The starting design was a 126-residue nanobody (VHH) modelled against a RelE/ParE family toxin from a type II toxin-antitoxin system. Nothing was tested at the bench: all structures and effects on binding are model predictions.

Target sequence: MEFYSVLLKPSVEKDFRGLPKAILSRVFSAIENLGEEPFPSKAAKLEGMDRTFRIRIGDYRIIYEVEKTKKVITILYVRHRREVYRRF

Starting nanobody: QVQLQESGGGLVAAGGSLRLSCAASGNTFLITTMGWYRQAPGKERELVASILYSGRANYADSVKGRFTISRDNAKNTVYLAMASLKPEDTAVYYCAALEATGSFGFLPPDDDYAYWGQGTQVTVSS

Predicted structure:
């Protein structure tokens, strides 16, 4: 059973503050689960991005990077689905 | 900007029970993992129990089966139910809370808890 460290990029704090409370609660739970399961079945790899994945929470997306060698997950941002594509 | 207030400590005979509470107030929006630590005189502070935002708990081996951590996210409150208390459980018990600003999970790698309570004394007489 692989246990991953979960880190947040500094900008993610601002992303969290912009979320509706019900969405934030679901986002927290999903991120907690990534430490135990870095590749959940509902995660999708982003095309054109190395080691970068997304999870859908309502109209929002958790974008994260997995570094398997160090067993580290980094949460890159949590944004509305429209903003995700604009930020590539 | 977050204050943690412990309550429920006191003097109890060995074999007895106590229930600790810790209420978080202020800007609690990003509080995730919460936990209980203790420090006995002349010893280093040690983890007793921690609990994720989702309610999943972790315990020190010395308290497994005797202590139960729980939380009420609506009240931003964490509890520690202590049963079968022993003189070795005598310590100051501290509440701690993690902010979702750098790390996430059961045990932050380097004690990144953002907030600590002032502590509550638990004394177990033999």
């Amino acid at each position: 059973m692989e246990f991953y460290s979960v880190l947040l990029k500094p900008s993610v704090e601002k992303d969290f503050r912009g979320l509706p409370k019900a969405i934030l609660s679901r986002v927290f739970s999903a991120i907690e689960n990534l430490g135990e399961e870095p590749f959940p079945s509902k995660a999708a790899k982003l095309e054109g991005m190395d080691r970068t994945f997304r999870i859908r929470i309502g109209d929002y997306r958790i974008i994260y990077e997995v570094e398997k060698t160090k067993k580290v997950i980094t949460i890159l941002y949590v944004r509305h689905r429209r903003e995700v594509y604009r930020r590539f | 900007q977050v204050q943690l207030q412990e309550s429920g400590g006191g003097l109890v005979a060995a074999g007895g029970s106590l229930r600790l509470s810790c209420a978080a107030s202020g800007n609690t929006f990003l509080i995730t993992t919460m936990g209980w630590y203790r420090q006995a005189p002349g010893k280093e502070r040690e983890l007793v129990a921690s609990i994720l935002y989702s309610g999943r708990a972790n315990y020190a081996d010395s308290v497994k089966g005797r202590f139960t951590i729980s939380r009420d996210n609506a009240k931003n409150t964490v509890y520690l139910a202590m049963a079968s208390l022993k003189p070795e459980d005598t310590a100051v018990y501290y509440c701690a809370a993690l902010e979702a600003t750098g790390s996430f999970g059961f045990l932050p790698p380097d004690d990144d808890y953002a907030y600590w309570g002032q502590g509550t004394q638990v004394t177990v007489s033999s």

Numbering runs sequentially along each chain, without an antibody scheme, and all mutations are in the binder. CDR1 and CDR2 lay across the target's helices, with binder Ser54 hydrogen-bonded to target Glu32 and binder Arg56 forming a salt bridge with target Glu36. CDR3 ran along a target strand, making backbone hydrogen bonds from Gly102 to target Leu8 and from Phe104 to target Val6. This design was the first baseline.

## Candidate 1: Phe104Ile/Leu107Pro

In CDR3, Phe104 lay against target Val6, Leu8, Phe28, Ile31 and Glu32, while Leu107 had no persistent target contact. The double mutant looked like a large improvement in predicted binding and became the baseline.

Ile104 kept the backbone bond and these neighbours except Leu8, Pro107 stayed off the target, and binder Ser54 gained contact with target Ser29. Isoleucine may suit the strand-like pairing, and proline may stiffen the loop, but their contributions were not separated.

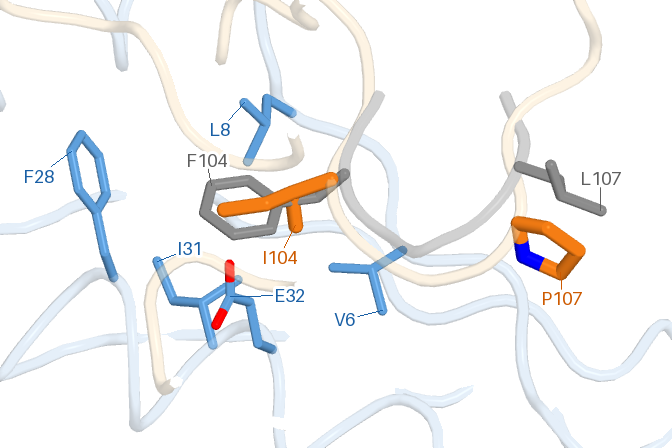
Phe104Ile/Leu107Pro near target Val6, Leu8, Phe28, Ile31 and Glu32, with old side chains gray, new ones orange and target residues blue. Dashes in these pictures mark polar contacts in a single prediction; a bond that most other predictions lack is treated as absent in the text.

## Candidate 2: Pro109Ser

Pro109 in CDR3 made no lasting contact with the target. By prediction, Pro109Ser probably impaired binding, and it was dropped.

Ser109 was also clear of the target, but binder Ile104 lost contact with target Ile31 and Glu32. The proline may help hold the loop in shape.

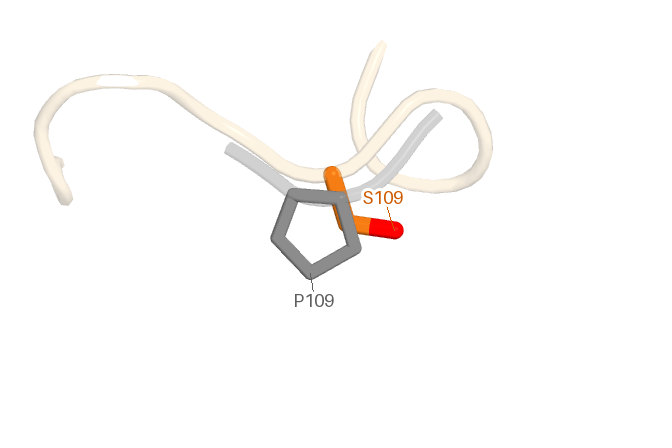
Pro109Ser, with no target residue near enough to draw.

## Candidate 3: Leu52His

Leu52 in CDR2 rested against target Glu32. With histidine in place, the binder was predicted to fall far short of the baseline.

The complex could not be modelled reliably, leaving the new contacts unknown. A rigid, polar ring may fit poorly here.

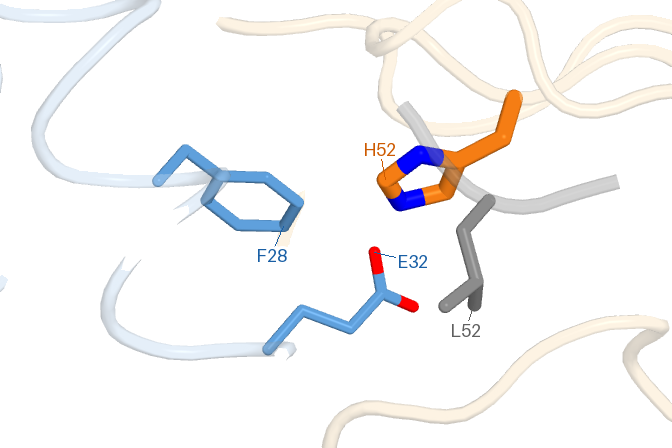
Leu52His beside target Phe28 and Glu32.

## Candidate 4: Ile31Leu

Binder Ile31 in CDR1 only grazed target Phe28. Computed binding with Ile31Leu worsened sharply.

Leucine made the same marginal contact, so the interface did not explain the loss. Isoleucine's branching may support the conformation of CDR1.

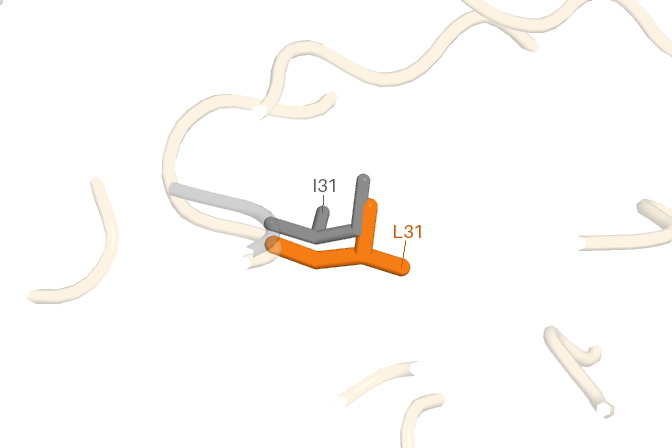
Ile31Leu, with no target residue in drawing range.

## Candidate 5: Leu98Lys

Leu98 in CDR3 did not consistently reach the target. The Leu98Lys substitution enhanced predicted affinity and was carried forward.

Lys98 likewise stayed off the target, and the contacts offered no explanation for the gain.

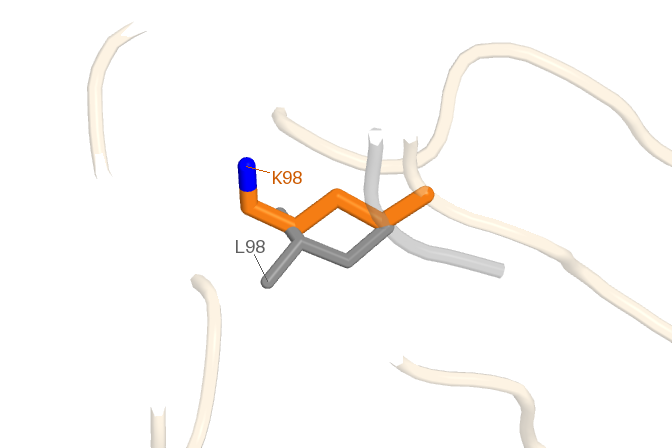
Leu98Lys, shown without target residues because none lies close by.

## Candidate 6: Leu52Asn/Ile104Lys

Leu52 touched target Glu32, and Ile104 occupied the largely hydrophobic patch between strand and helix, which in this baseline included target Leu8. The mutant looked like a step backward in the model and was discarded.

Asn52 hydrogen-bonded to target Glu32, but the binder moved. Lys104 left the patch for target Ser5 and lost its backbone bond, while binder Tyr53 lost hydrogen bonds to target Ser25 and Glu32. The cost of burying a charge could explain the movement, although Asn52 may have contributed.

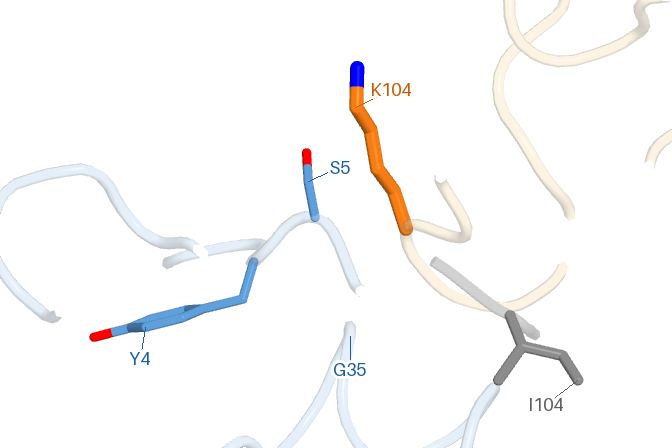
Ile104Lys near target Tyr4, Ser5 and Gly35, with the old binder overlaid on the new pose.

## Candidate 7: Ile104Leu

Ile104 contacted target Val6, Leu8, Phe28, Ile31 and Glu32. Ile104Leu probably made little difference to predicted binding, and isoleucine was retained.

Leu104 kept the backbone bond to target Val6, while its packing narrowed to target Leu8 and Ile31. Aliphatic character apparently mattered more than exact shape.

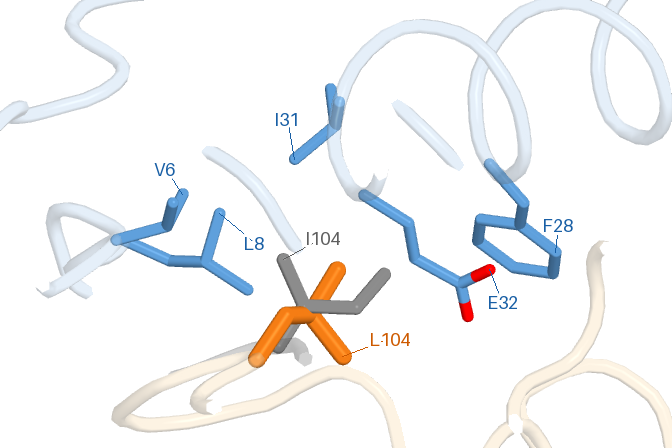
Ile104Leu among target Val6, Leu8, Phe28, Ile31 and Glu32.

## Candidate 8: Tyr53Phe

Tyr53 in CDR2 lay against target Ser25 and Phe28, hydrogen-bonding to Ser25 and, through its backbone, to target Glu32. With Tyr53Phe in place, the binder roughly matched the baseline in predicted binding and did not replace it.

Only the bond to Ser25 disappeared, suggesting that the hydroxyl was dispensable.

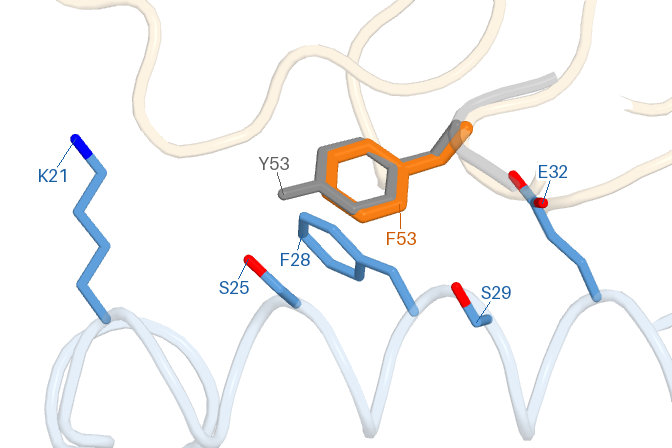
Tyr53Phe beside target Ser25, Phe28, Ser29 and Glu32.

## Candidate 9: Phe29Trp

Phe29 in CDR1 leaned on target Arg17 and Leu24. Modelled binding with Phe29Trp held about level, and the baseline stood.

Trp29 kept those contacts, reached target Lys21 and hydrogen-bonded to the backbone of target Phe16. The site seemed to have room for a larger ring without rewarding it.

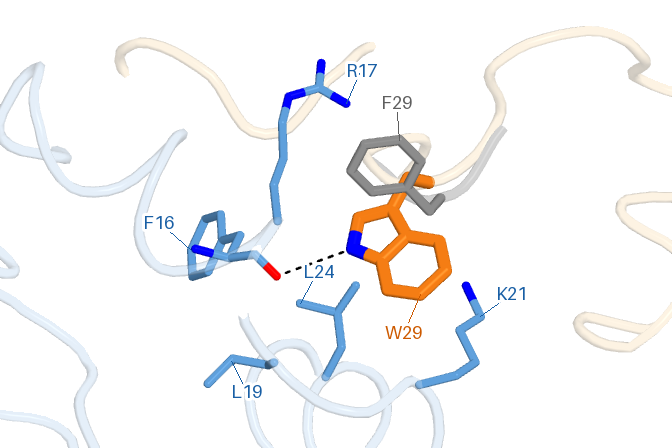
Phe29Trp near target Phe16, Arg17, Lys21 and Leu24.

## Candidate 10: Thr101Leu

Thr101 in CDR3 sat against target Glu13. The Thr101Leu substitution greatly reduced predicted affinity and was rejected.

Leu101 added contact with target Leu8, but neighbouring binder Gly102 lost its backbone bond to that residue. The larger, nonpolar side chain may have disturbed the strand pairing.

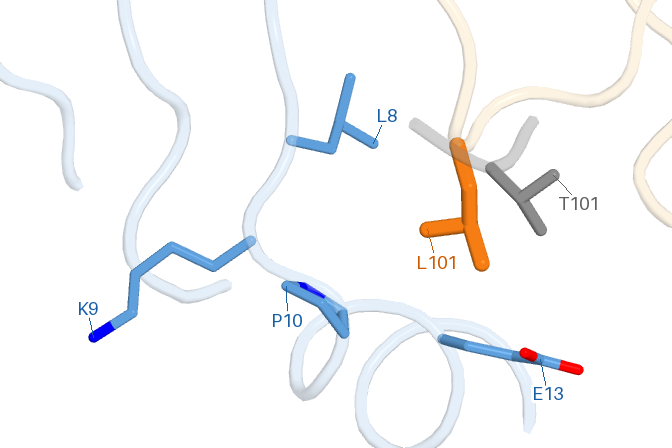
Thr101Leu beside target Leu8, Lys9, Pro10 and Glu13.

## Candidate 11: Tyr53Arg

Tyr53 covered target Ser25 and Phe28 and hydrogen-bonded to Ser25 and Glu32. The Tyr53Arg mutant looked like a major setback in predicted binding.

Arg53 retained Phe28 and the backbone bond to Glu32 but lost Ser25. Binder Ser54 and Ile104 also lost their packing with target Ser29 and Val6, respectively. Since phenylalanine was tolerated, the aromatic ring was probably what this position needed.

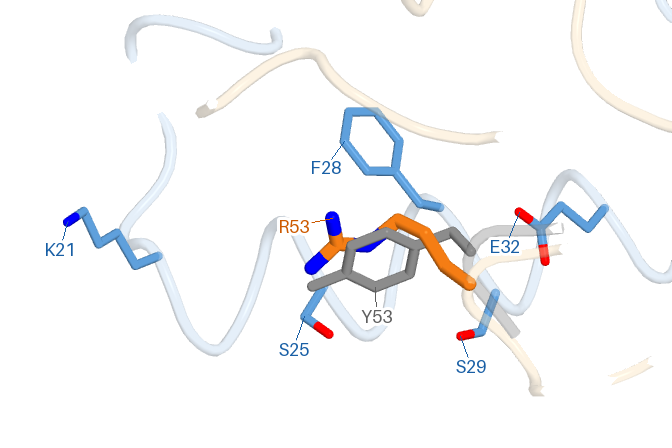
Tyr53Arg near target Lys21, Ser25, Phe28 and Glu32.

## Candidate 12: Ala100Pro/Thr101Ile

In CDR3, Ala100 nestled against target Phe16 and Phe28, and Thr101 against target Glu13. According to the model, the pair probably impaired binding severely.

Both new residues kept those partners, but CDR1 contacts changed: Leu30 lost target Glu13 and Phe16, and Phe29 traded target Arg17 for Lys21. Binder Glu99 also approached the like-charged target Glu13. Added bulk or proline's backbone constraint may have unsettled the loops, though neither mutation was tested alone.

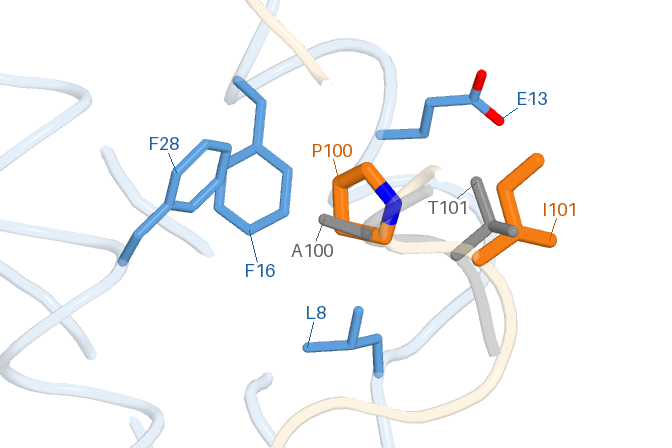
Ala100Pro/Thr101Ile with target Leu8, Glu13, Phe16 and Phe28.

## Candidate 13: Ile31Leu/Ile104Asp

Binder Ile31 brushed target Phe28, while Ile104 filled the hydrophobic patch and bonded to the backbone of target Val6. With both mutations, the binder was predicted to underperform the baseline by a wide margin.

Leu31 remained peripheral, and Asp104 lost the bond and the packing, only skimming target Val6 and Leu7. A carboxylate should suit this patch poorly, but Ile31Leu alone had already caused a large predicted loss.

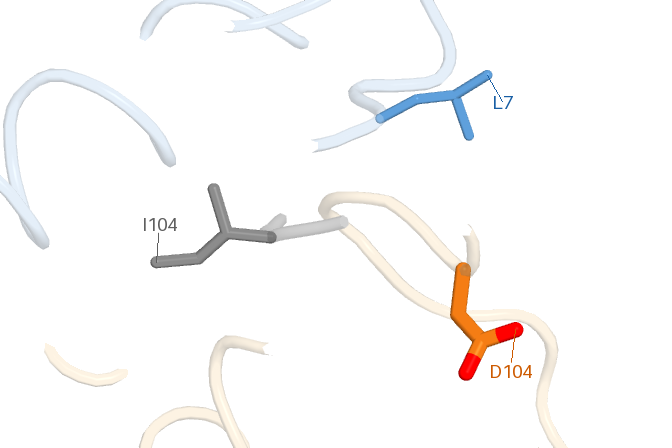
Ile104Asp near target Leu7, with the old binder overlaid on the new pose.

## Candidate 14: Phe29Arg/Tyr53Phe

Phe29 contacted target Arg17 and Leu24, and Tyr53 contacted target Ser25, Phe28 and Glu32. Predicted binding with the pair was essentially unchanged, and neither mutation was kept.

Arg29 preserved the packing and hydrogen-bonded to the backbone of target Phe16, Arg17 and Leu19. Phe53 again lost the Ser25 bond, and binder Ser103 gained contact with target Leu7. Arginine's new bonds may simply have offset the loss of the ring at position 29.

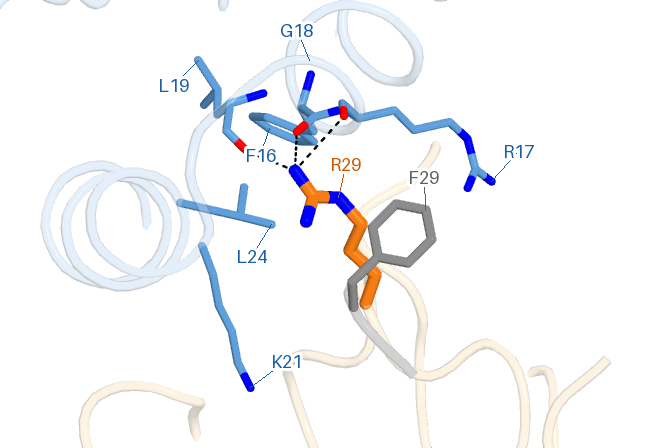
Phe29Arg near target Phe16, Arg17, Leu19 and Leu24.

## Candidate 15: Pro108Lys

Pro108 in CDR3 had no stable partner on the target. The Pro108Lys substitution raised predicted affinity, and this candidate became the baseline.

Lys108 hydrogen-bonded to target Ser5. Its long side chain probably extended the interface along the strand while leaving the hydrophobic patch to Ile104.

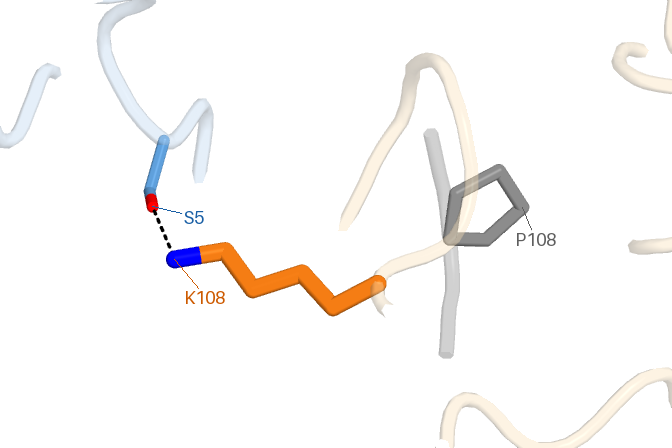
Pro108Lys beside target Ser5, with the old binder overlaid on the new pose.

## Candidate 16: Leu52Thr/Gly102Asp

Leu52 lay against target Glu32, and Gly102 paired with the backbone of target Leu8. The mutant looked like a large step backward in computed binding and was not adopted.

Thr52 added a hydrogen bond to Glu32 and Asp102 kept the backbone bond, but binder Thr101 and Ile104 lost their packing with target Glu13 and Val6, respectively. Aspartate may have strained CDR3, or leucine's nonpolar bulk may have been missed.

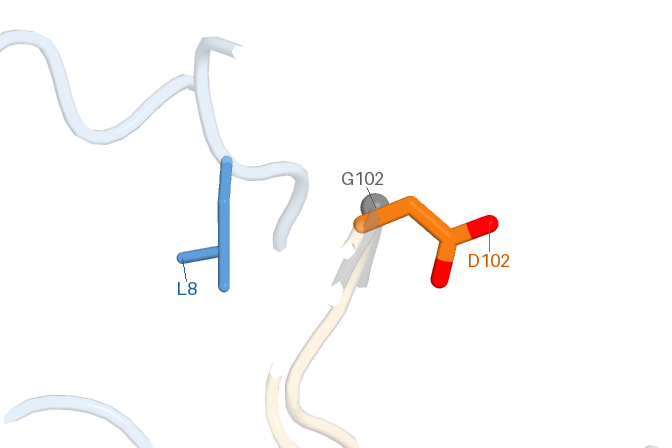
Gly102Asp next to target Leu8.

## What the predictions favor

The best design overall was candidate 15, carrying Leu98Lys/Phe104Ile/Leu107Pro/Pro108Lys. Its interface was modelled with confidence, and its predicted binding far exceeded that of the starting design.

Final nanobody: QVQLQESGGGLVAAGGSLRLSCAASGNTFLITTMGWYRQAPGKERELVASILYSGRANYADSVKGRFTISRDNAKNTVYLAMASLKPEDTAVYYCAAKEATGSIGFPKPDDDYAYWGQGTQVTVSS

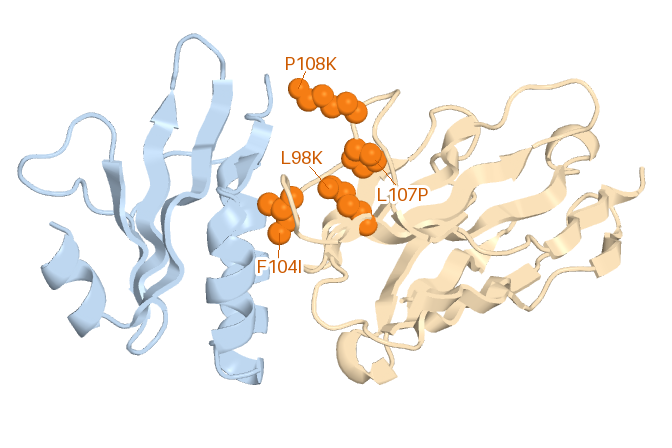
The final complex, with the target pale blue, the binder pale orange and side chains that differ from the start as orange spheres.

The predictions favor a CDR3 that pairs with the target strand through binder positions 102 and 104, with isoleucine or leucine at 104 facing the hydrophobic patch around target Val6, Phe28 and Ile31. They favor keeping the compact Ala100, Thr101 and Gly102, and placing lysine at 108 to reach target Ser5. On the helices, they favor an aromatic ring at binder position 53 against target Phe28, and Leu52 beside target Glu32. Binder Ser54 and Arg56 supplied polar contacts to target Glu32 and Glu36 but were never varied, while position 29 tolerated large aromatic or basic side chains.

Changes to avoid include charge at 104 and polar residues at 52, though that evidence came mostly from paired mutations, along with arginine at 53 and larger hydrophobic residues at 101. Binder Ile31, Lys98 and Pro109 were each preferred over the alternative tried despite little or no target contact, and extra hydrogen bonds did not by themselves ensure better predicted binding.